# Antibody Fv variants against a bacterial response receiver

Target, a bacterial response receiver: MERETILIIDEAGFSRVCSAILEAEGYRAETIPHESLESRTVCNDGVGLVIASYPYGSCFFEDICRFSLPIIVLTDHISKDLLSALEGFENSICMIKPLDYKKFTSVVRQMMTGTYAGQGGYSIV

Starting Fv, with heavy (HC) and light (LC) chains each numbered sequentially: VH: QVQLVQSGAEVKKPGSSVKVSCKASGGTLNSYTVSWVRQAPGQGLEYLGWINIKPGKKKYNEKFKGRVTITADKSTSTAYMELSSLRSEDTAVYYCARPAPTRPGIYSVFGYWGQGTMVTVSS VL: DVVMTQSPLSLPVTLGQPASISCRSSQSLQFLRDTHSLYWFQQRPGQSPRRLIYKASSRSSGVPDRFSGSGSGTDFTLKISRVEAEDVGVYYCMQAGRSPDTFGQGTKLEIK

Predicted structure:
């Protein structure tokens, strides 16, 4: 059974740190390809989880919604616009920066195993 | 066992509209993206658009811009596709489709299909 | 729009023999390093389409292992290792990586 990829949608510095943390935990992590950034597109094939910062990654939210991709949204603070965006996702968790490393990897593990599958809505942790 | 059940066949005159419904049996559509596809007699498949019912987000194939309207009723968990200004070349079977799981929490598009709704446009 | 071109369009096959269907896209369907947004569907006479393959090579649940998908970039293949009578129908490739979703013309598989 093939392991799905974690797709990271964030600025380059954080994406490298996030990739390193996730790869140390045994996950396959990739940053958004240059072609996808220019075209503002994401597809679902091979993606098991999206990790995106708000608002940096919000231009991809339509495709994430279309393909019902599980998503962790990272934010500095909660806003009405963010809450409205979170309502649009089937399976989402919002985490507030700065991240607790143990909590972050625990949430990733839960989402990659499908613990939140089929529940709908969002959680803020 | 999820089954997608569509409304019955329709015969329409040119210039009129048709509205096809799609509802899940043994499940729900509310948390999923419903896609619409059509197939003219003896021909291939053609994509119309999608709606994710719960948030109400949608997108259409630009080829049908202004003629296709995809909507949903969250309270009845039902998706609708309406095609207006009908022409004879719109005669086709219209299908709805929903993602199906490939792993826990992971879905891939067009996994469940409706039985199809034949729409015949004739004068 | 991405143009999906299938060949052959008509495929007569003797029962028990292998079958192979080609699909070419006008643009690369590679999304991630080793994944492609390419699907295969089977439509038996009088029935709705049924998804056989997603991600170019992954079989959908309930699809017999005599069906396999392969390919990368712009060139993809669906193979049936031993054709059975129930395999009669039309086969479509589809891409969903670039809006709008587009299908190939279809390949009609028939028993000789």
């Amino acid at each position: 059974m093939e392991r799905e990829t974690i797709l990271i949608i964030d600025e380059a510095g954080f994406s490298r740190v996030c990739s390193a943390i996730l790869e140390a935990e045994g996950y396959r992590a990739e940053t958004i390809p240059h072609e996808s950034l220019e075209s503002r597109t994401v597809c679902n094939d091979g993606v098991g989880l999206v990790i995106a910062s708000y608002p940096y990654g919000s231009c991809f939210f339509e495709d994430i919604c279309r393909f019902s991709l599980p998503i962790i949204v990272l934010t500095d603070h909660i806003s009405k616009d963010l809450l409205s965006a979170l309502e649009g996702f089937e399976n989402s968790i919002c985490m507030i920066k700065p991240l607790d490393y143990k909590k972050f990897t625990s949430v990733v593990r839960q989402m990659m195993t499908g613990t939140y599958a089929g529940q709908g809505g969002y959680s803020i942790v | 066992q999820v089954q997608l059940v569509q409304s019955g066949a329709e015969v329409k005159k040119p210039g009129s509209s048709v509205k096809v419904s799609c509802k899940a049996s043994g499940g729900t559509l509310n948390s999923y993206t419903v896609s619409w596809v059509r197939q003219a007699p003896g021909q291939g498949l053609e994509y119309l658009g999608w709606i994710n019912i719960k948030p109400g987000k949608k997108k259409y194939n630009e080829k049908f811009k202004g003629r296709v309207t995809i909507t949903a009723d969250k309270s009845t968990s039902t998706a609708y596709m309406e095609l207006s200004s009908l022409r004879s070349e719109d005669t086709a079977v219209y299908y709805c489709a929903r993602p199906a799981p490939t792993r826990p929490g992971i879905y891939s598009v067009f996994g469940y299909w409706g039985q199809g709704t034949m729409v015949t446009v004739s004068s | 729009d991405v143009v999906m071109t299938q060949s052959p369009l008509s495929l007569p096959v003797t029962l028990g023999q292998p079958a192979s269907i080609s699909c070419r896209s006008s643009q690369s369907l590679q999304f991630l390093r080793d994944t492609h947004s390419l699907y295969w569907f089977q439509q038996r006479p009088g029935q709705s389409p049924r998804r056989l393959i997603y991600k170019a090579s992954s079989r959908s649940s309930g699809v017999p292992d005599r069906f396999s998908g392969s390919g990368s970039g712009t060139d993809f293949t669906l193979k049936i290792s031993r054709v059975e009578a129930e395999d009669v129908g039309v086969y479509y490739c589809m891409q969903a990586g670039r809006s709008p979703d587009t299908f190939g013309q279809g390949t009609k598989l028939e028993i000789k």

All structures and binding outcomes here are computed predictions, not measurements.

## HC Tyr32 to Pro

Claim: this variant and the starting design have about equal predicted affinity. True or false?

Result: False; the variant is predicted to bind better and becomes the current lead. In CDR-H1, tyrosine only grazes target Ser68, whereas proline rests against target Glu90, as HC Lys54 now does too. The compact, rigid ring may help the loop settle there, although LC Asp34 loses its salt bridge to target Arg28.

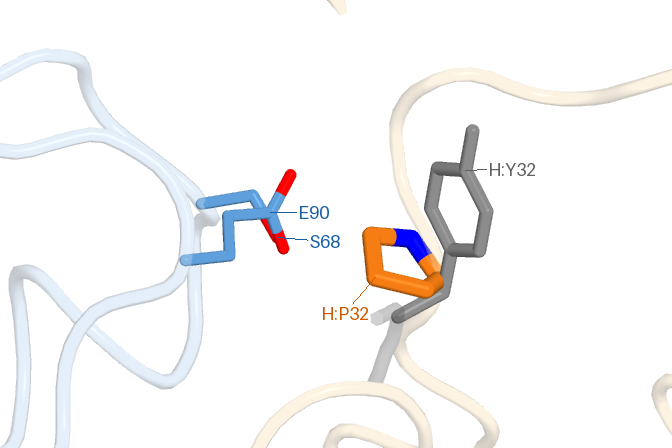
HC Tyr32 to Pro, with the old side chain gray, the new one orange, and target Ser68 and Glu90 blue. The close-ups each come from a single predicted structure, whose polar contacts are dashed; some don't hold up in repeat predictions, and the text doesn't count them.

## LC Arg33 to Gly

Assume this mutation is introduced. Is binding predicted to drop?

Result: Yes, so the current lead stays. This CDR-L1 arginine forms a salt bridge with target Glu30. Glycine hardly reaches target Arg28 or Glu30, and the binder shifts position. Removing the side chain probably costs both contact and loop stiffness.

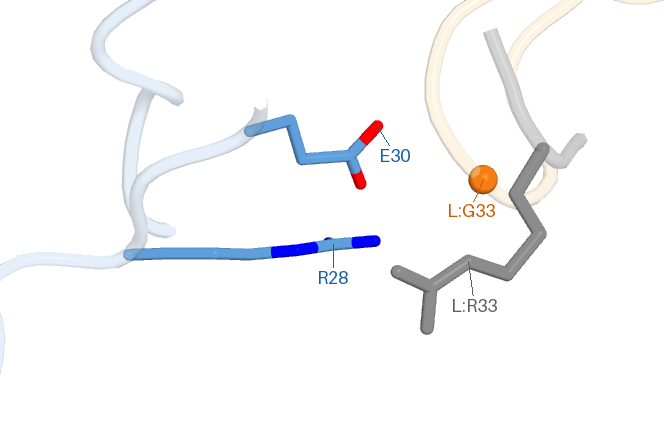
LC Arg33 to Gly, with target Arg28 and Glu30.

## HC Lys54 to Tyr

Does this mutation make a better predicted binder?

Result: No, it is about the same and is not kept. In CDR-H2, lysine lies against target Glu90, while tyrosine meets target Gly120 instead, apparently an even trade.

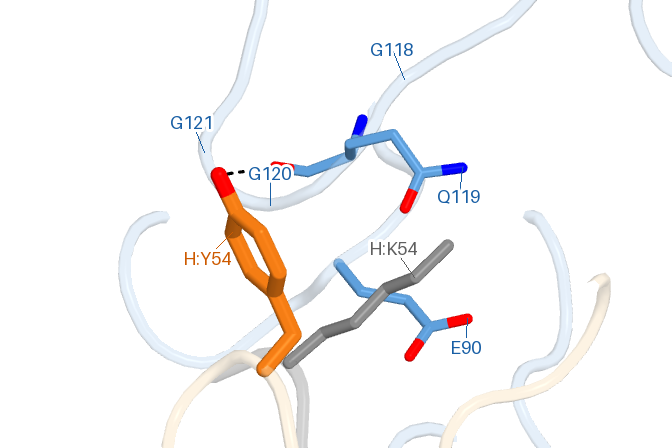
HC Lys54 to Tyr, with target Glu90 and Gly118 through Gly121.

## HC Val109 to Trp

Is this mutation positive, negative or null for predicted affinity?

Result: Negative, most likely, so valine stays. This CDR-H3 valine touches target Phe67. Tryptophan also reaches target Arg66, but HC Ser108 loses its hydrogen bond to target Asp45. The large ring may fit poorly despite its added contact.

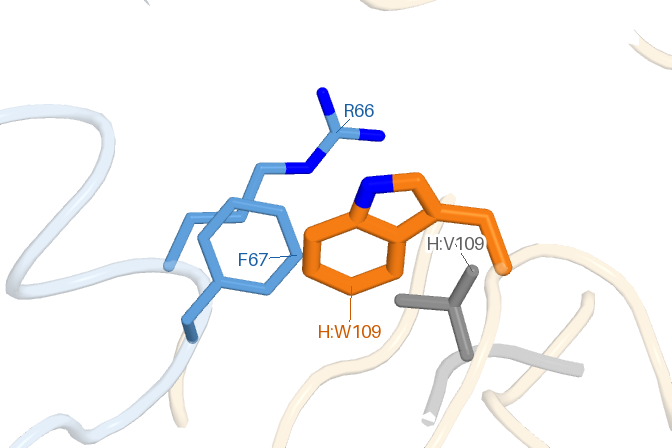
HC Val109 to Trp, with target Arg66 and Phe67.

## LC Leu32 to Ile

Claim: this variant and the current lead are predicted to bind about equally. True or false?

Result: True, and leucine stays. In CDR-L1, leucine contacts target Leu7; isoleucine adds target Thr5, Glu30 and Pro33. The extra contacts bring no clear benefit, suggesting that either similarly sized aliphatic side chain serves.

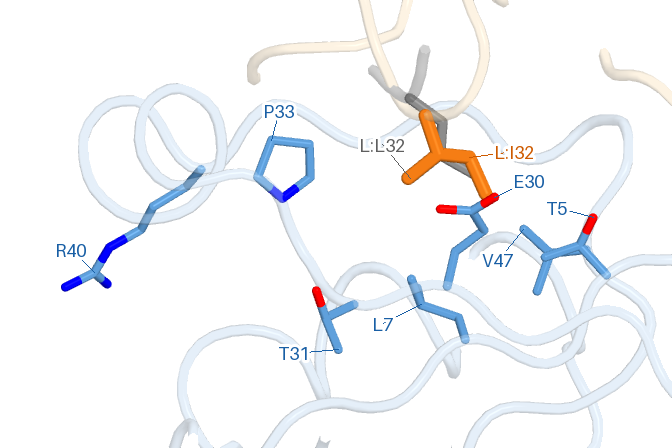
LC Leu32 to Ile, with target Thr5, Leu7, Glu30 and Pro33.

## HC Ile106 to Met

Suppose methionine takes this position. Is binding predicted to drop?

Result: No, it is predicted to stay level, and isoleucine is retained. Both side chains reach from CDR-H3 to target Glu4. Methionine also lies along target Gly46, Val47 and Gly48, and LC Asp34 regains its salt bridge to target Arg28. The contacts do not explain the lack of gain.

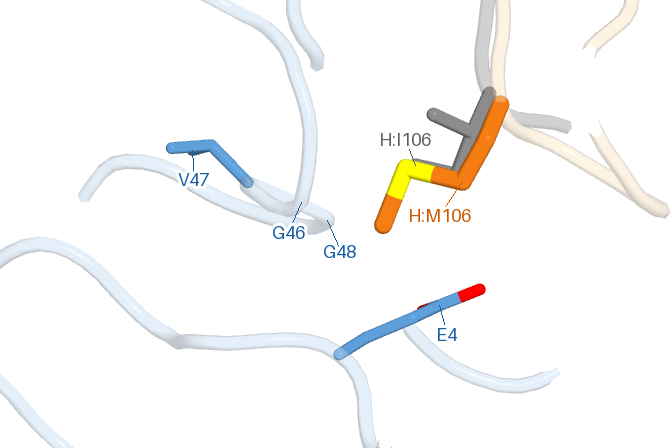
HC Ile106 to Met, with target Glu4, Gly46, Val47 and Gly48.

## LC Arg33 to Gln

Does glutamine here improve predicted binding?

Result: No, it makes little difference, so arginine stays. Glutamine gives up the salt bridge to target Glu30 but still rests against that residue, while LC Asp34 pairs with target Arg28. Set beside glycine, this suggests that a long side chain matters more than its charge.

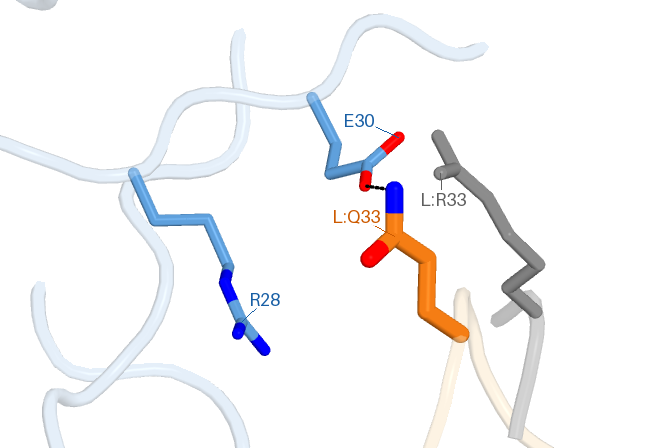
LC Arg33 to Gln, with target Arg28 and Glu30.

## LC Ala96 to Leu

How does this mutation rate for predicted affinity: positive, negative or null?

Result: Positive, most likely, and the variant becomes the current lead. In CDR-L3, alanine only brushes target Val42, Arg66 and Phe67, while leucine settles against the Phe67 ring, plausibly filling a hydrophobic gap. LC Phe31 and Leu32 also gain contacts, though HC Lys54 and Ile106 lose some.

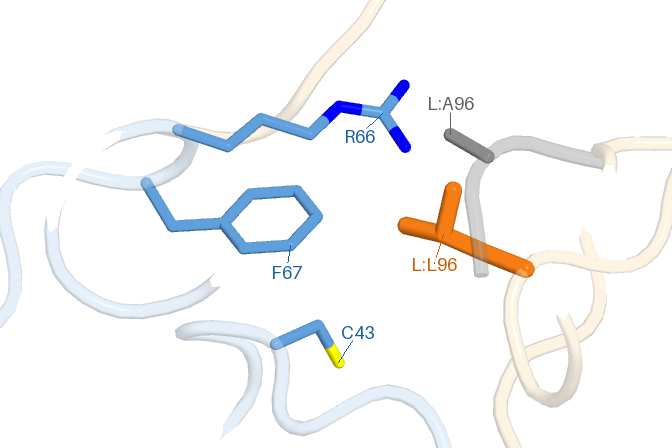
LC Ala96 to Leu, with target Cys43, Arg66 and Phe67.

## HC Val109 to Glu

Claim: this variant roughly matches the current lead in predicted affinity. True or false?

Result: False; it is predicted to bind better and becomes the current lead. Glutamate keeps valine's contact with target Phe67 and adds a hydrogen bond to target Asn44. Its slim stem and polar tip seem to suit this mixed surface. Elsewhere, HC Ser31 gains a hydrogen bond to target Ser68, and HC Lys54 a salt bridge to target Glu90. The HC Ser108 bond disappears here too, so that loss alone is unlikely to explain the tryptophan result.

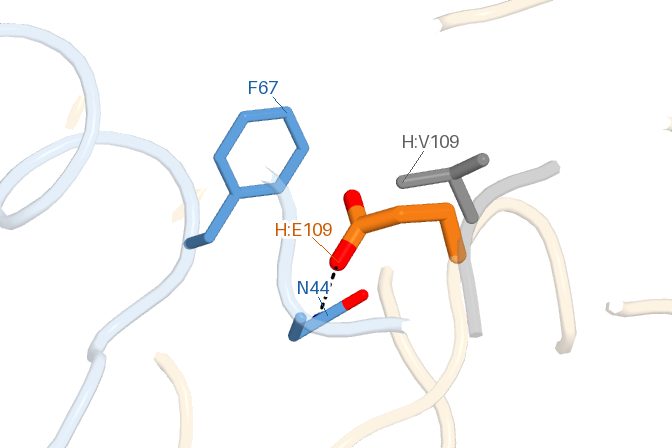
HC Val109 to Glu, with target Asn44 and Phe67.

## LC Arg33 to Lys

Assume lysine replaces arginine. Is binding expected to fall?

Result: No, it is expected to hold steady, and the current lead is unchanged. Lysine keeps a hydrogen bond from its backbone to target Glu30, but loses the salt bridge and a bond to the backbone of target Ala29. Again, the salt bridge looks dispensable.

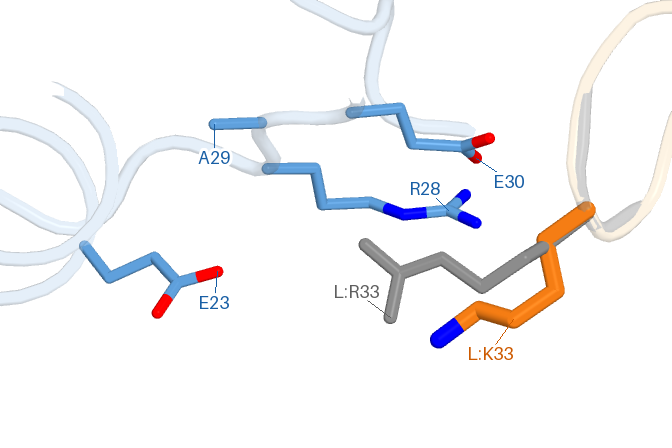
LC Arg33 to Lys, with target Glu23, Arg28, Ala29 and Glu30.

## HC Pro104 to Gly

Is this variant predicted to be a better binder?

Result: No, a worse one, so proline stays. Neither residue makes lasting contact with the target from this CDR-H3 position. Yet the HC Ser31 bond to target Ser68, the HC Lys54 bridge to target Glu90 and the HC Ile106 contact with target Gly48 all disappear. Proline may hold a loop shape that flexible glycine cannot.

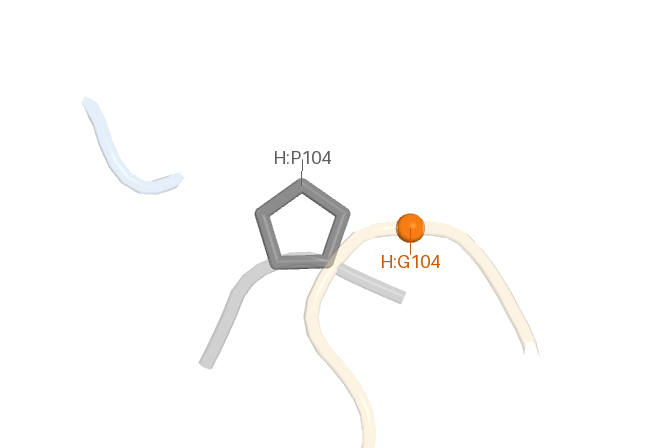
HC Pro104 to Gly, with the old binder overlaid on the new pose and no target residue close enough to draw.

## LC Leu32 to Asn

Is this mutation positive, negative or null for modelled affinity?

Result: Strongly negative, most likely, and it is discarded. In the current lead, leucine lies against target Thr5, Glu30 and Gly46. Asparagine replaces that packing with a hydrogen bond to target Glu30. The binder shifts, forming new hydrogen bonds elsewhere but losing HC Ile106 contacts with target Gly48 and Pro70. A polar amide seems a poor substitute for nonpolar packing here.

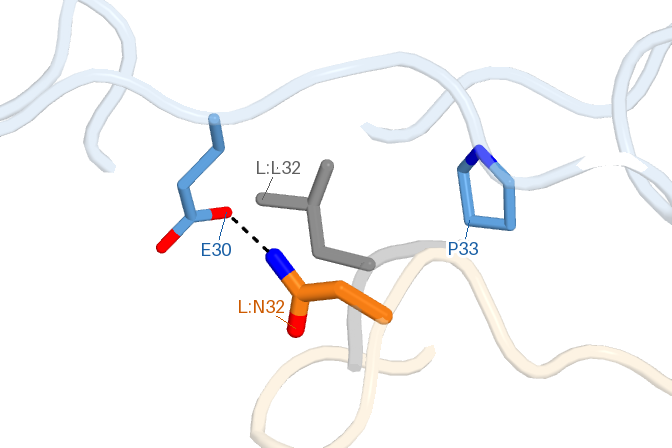
LC Leu32 to Asn, with target Glu30 and Pro33 and the old binder overlaid on the new pose.

## LC Leu32 to Phe

Claim: phenylalanine here leaves predicted binding about the same. True or false?

Result: False; the variant is predicted to bind far worse, and leucine stays. The ring still touches target Glu30 but trades target Thr5 and Gly46 for Leu7 and Val47. HC Glu109 loses its bond to target Asn44, and HC Lys54 its bridge to target Glu90. Since isoleucine is tolerated, size and shape probably matter alongside hydrophobicity.

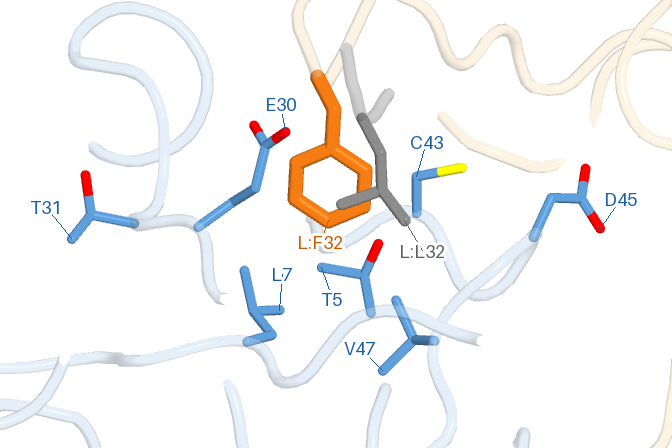
LC Leu32 to Phe, with target Thr5, Leu7, Glu30 and Val47.

## LC Arg98 to Ser

Suppose this mutation is made. Is binding predicted to weaken?

Result: No, it is predicted to stay level, and the mutation is not kept. In CDR-L3, arginine hydrogen-bonds to the backbone of target Ser39 but sits near the like charge of target Arg40. Serine only skims target Thr41. Relief from repulsion may offset the lost bond.

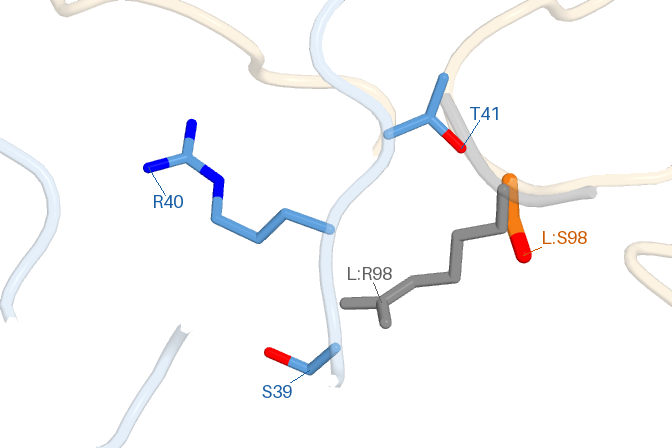
LC Arg98 to Ser, with target Ser39, Arg40 and Thr41.

## LC Gln30 to Tyr

Does tyrosine here make a better predicted binder?

Result: No, a worse one, so glutamine stays. The backbone of this CDR-L1 glutamine bonds to target Arg40, while tyrosine makes no stable contact. That bond also vanishes harmlessly with LC Arg33 to Lys, so neighbouring losses may matter more: LC Phe31 leaves target Leu7 and Asp45, and LC Arg33 loses its backbone bond to target Glu30.

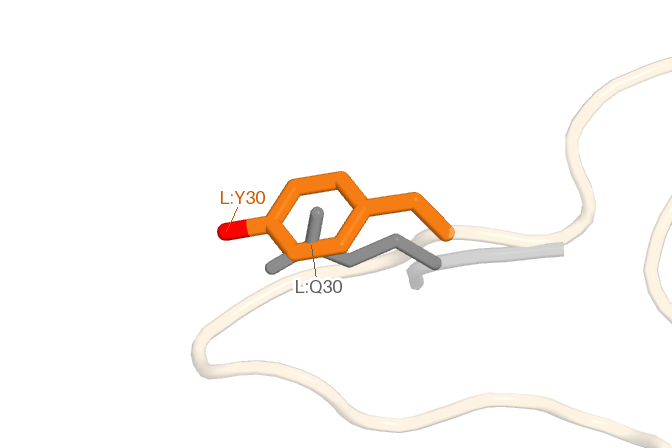
LC Gln30 to Tyr, with no target residue close enough to draw.

## Which design ranks highest?

The design combining HC Tyr32 to Pro, LC Ala96 to Leu and HC Val109 to Glu is predicted to bind far better than the start, with a confidently modelled interface.

Its sequence: VH: QVQLVQSGAEVKKPGSSVKVSCKASGGTLNSPTVSWVRQAPGQGLEYLGWINIKPGKKKYNEKFKGRVTITADKSTSTAYMELSSLRSEDTAVYYCARPAPTRPGIYSEFGYWGQGTMVTVSS VL: DVVMTQSPLSLPVTLGQPASISCRSSQSLQFLRDTHSLYWFQQRPGQSPRRLIYKASSRSSGVPDRFSGSGSGTDFTLKISRVEAEDVGVYYCMQLGRSPDTFGQGTKLEIK

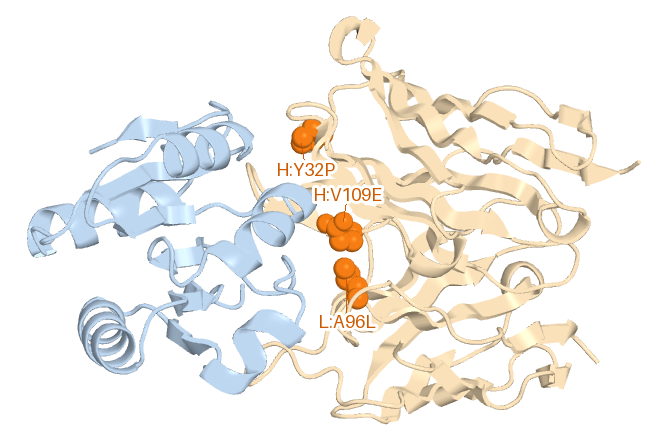
The final complex, with the target pale blue, the binder pale orange and the mutated side chains as orange spheres.

## What does this target want from a binder?

The predictions favor leucine at LC 96 and glutamate at HC 109 against target Phe67, with the glutamate also bonding to target Asn44. They favor proline at HC 32, beside target Glu90, and at HC 104, probably for loop shape. Near target Glu30, they prefer a medium aliphatic side chain at LC 32 and a long polar one, charged or not, at LC 33.

Other contacts persist from start to finish, though no variant tests them. These include HC Trp50 against target Glu62 and Arg66, LC Phe31 against target Val42 and Cys43, and salt bridges from HC Lys59 to target Glu62 and LC Asp101 to target Arg66.

The predictions weigh most heavily against asparagine or phenylalanine at LC 32. They also disfavor glycine at LC 33 or HC 104, tryptophan at HC 109 and tyrosine at LC 30. Added contact alone does not reliably improve predicted binding.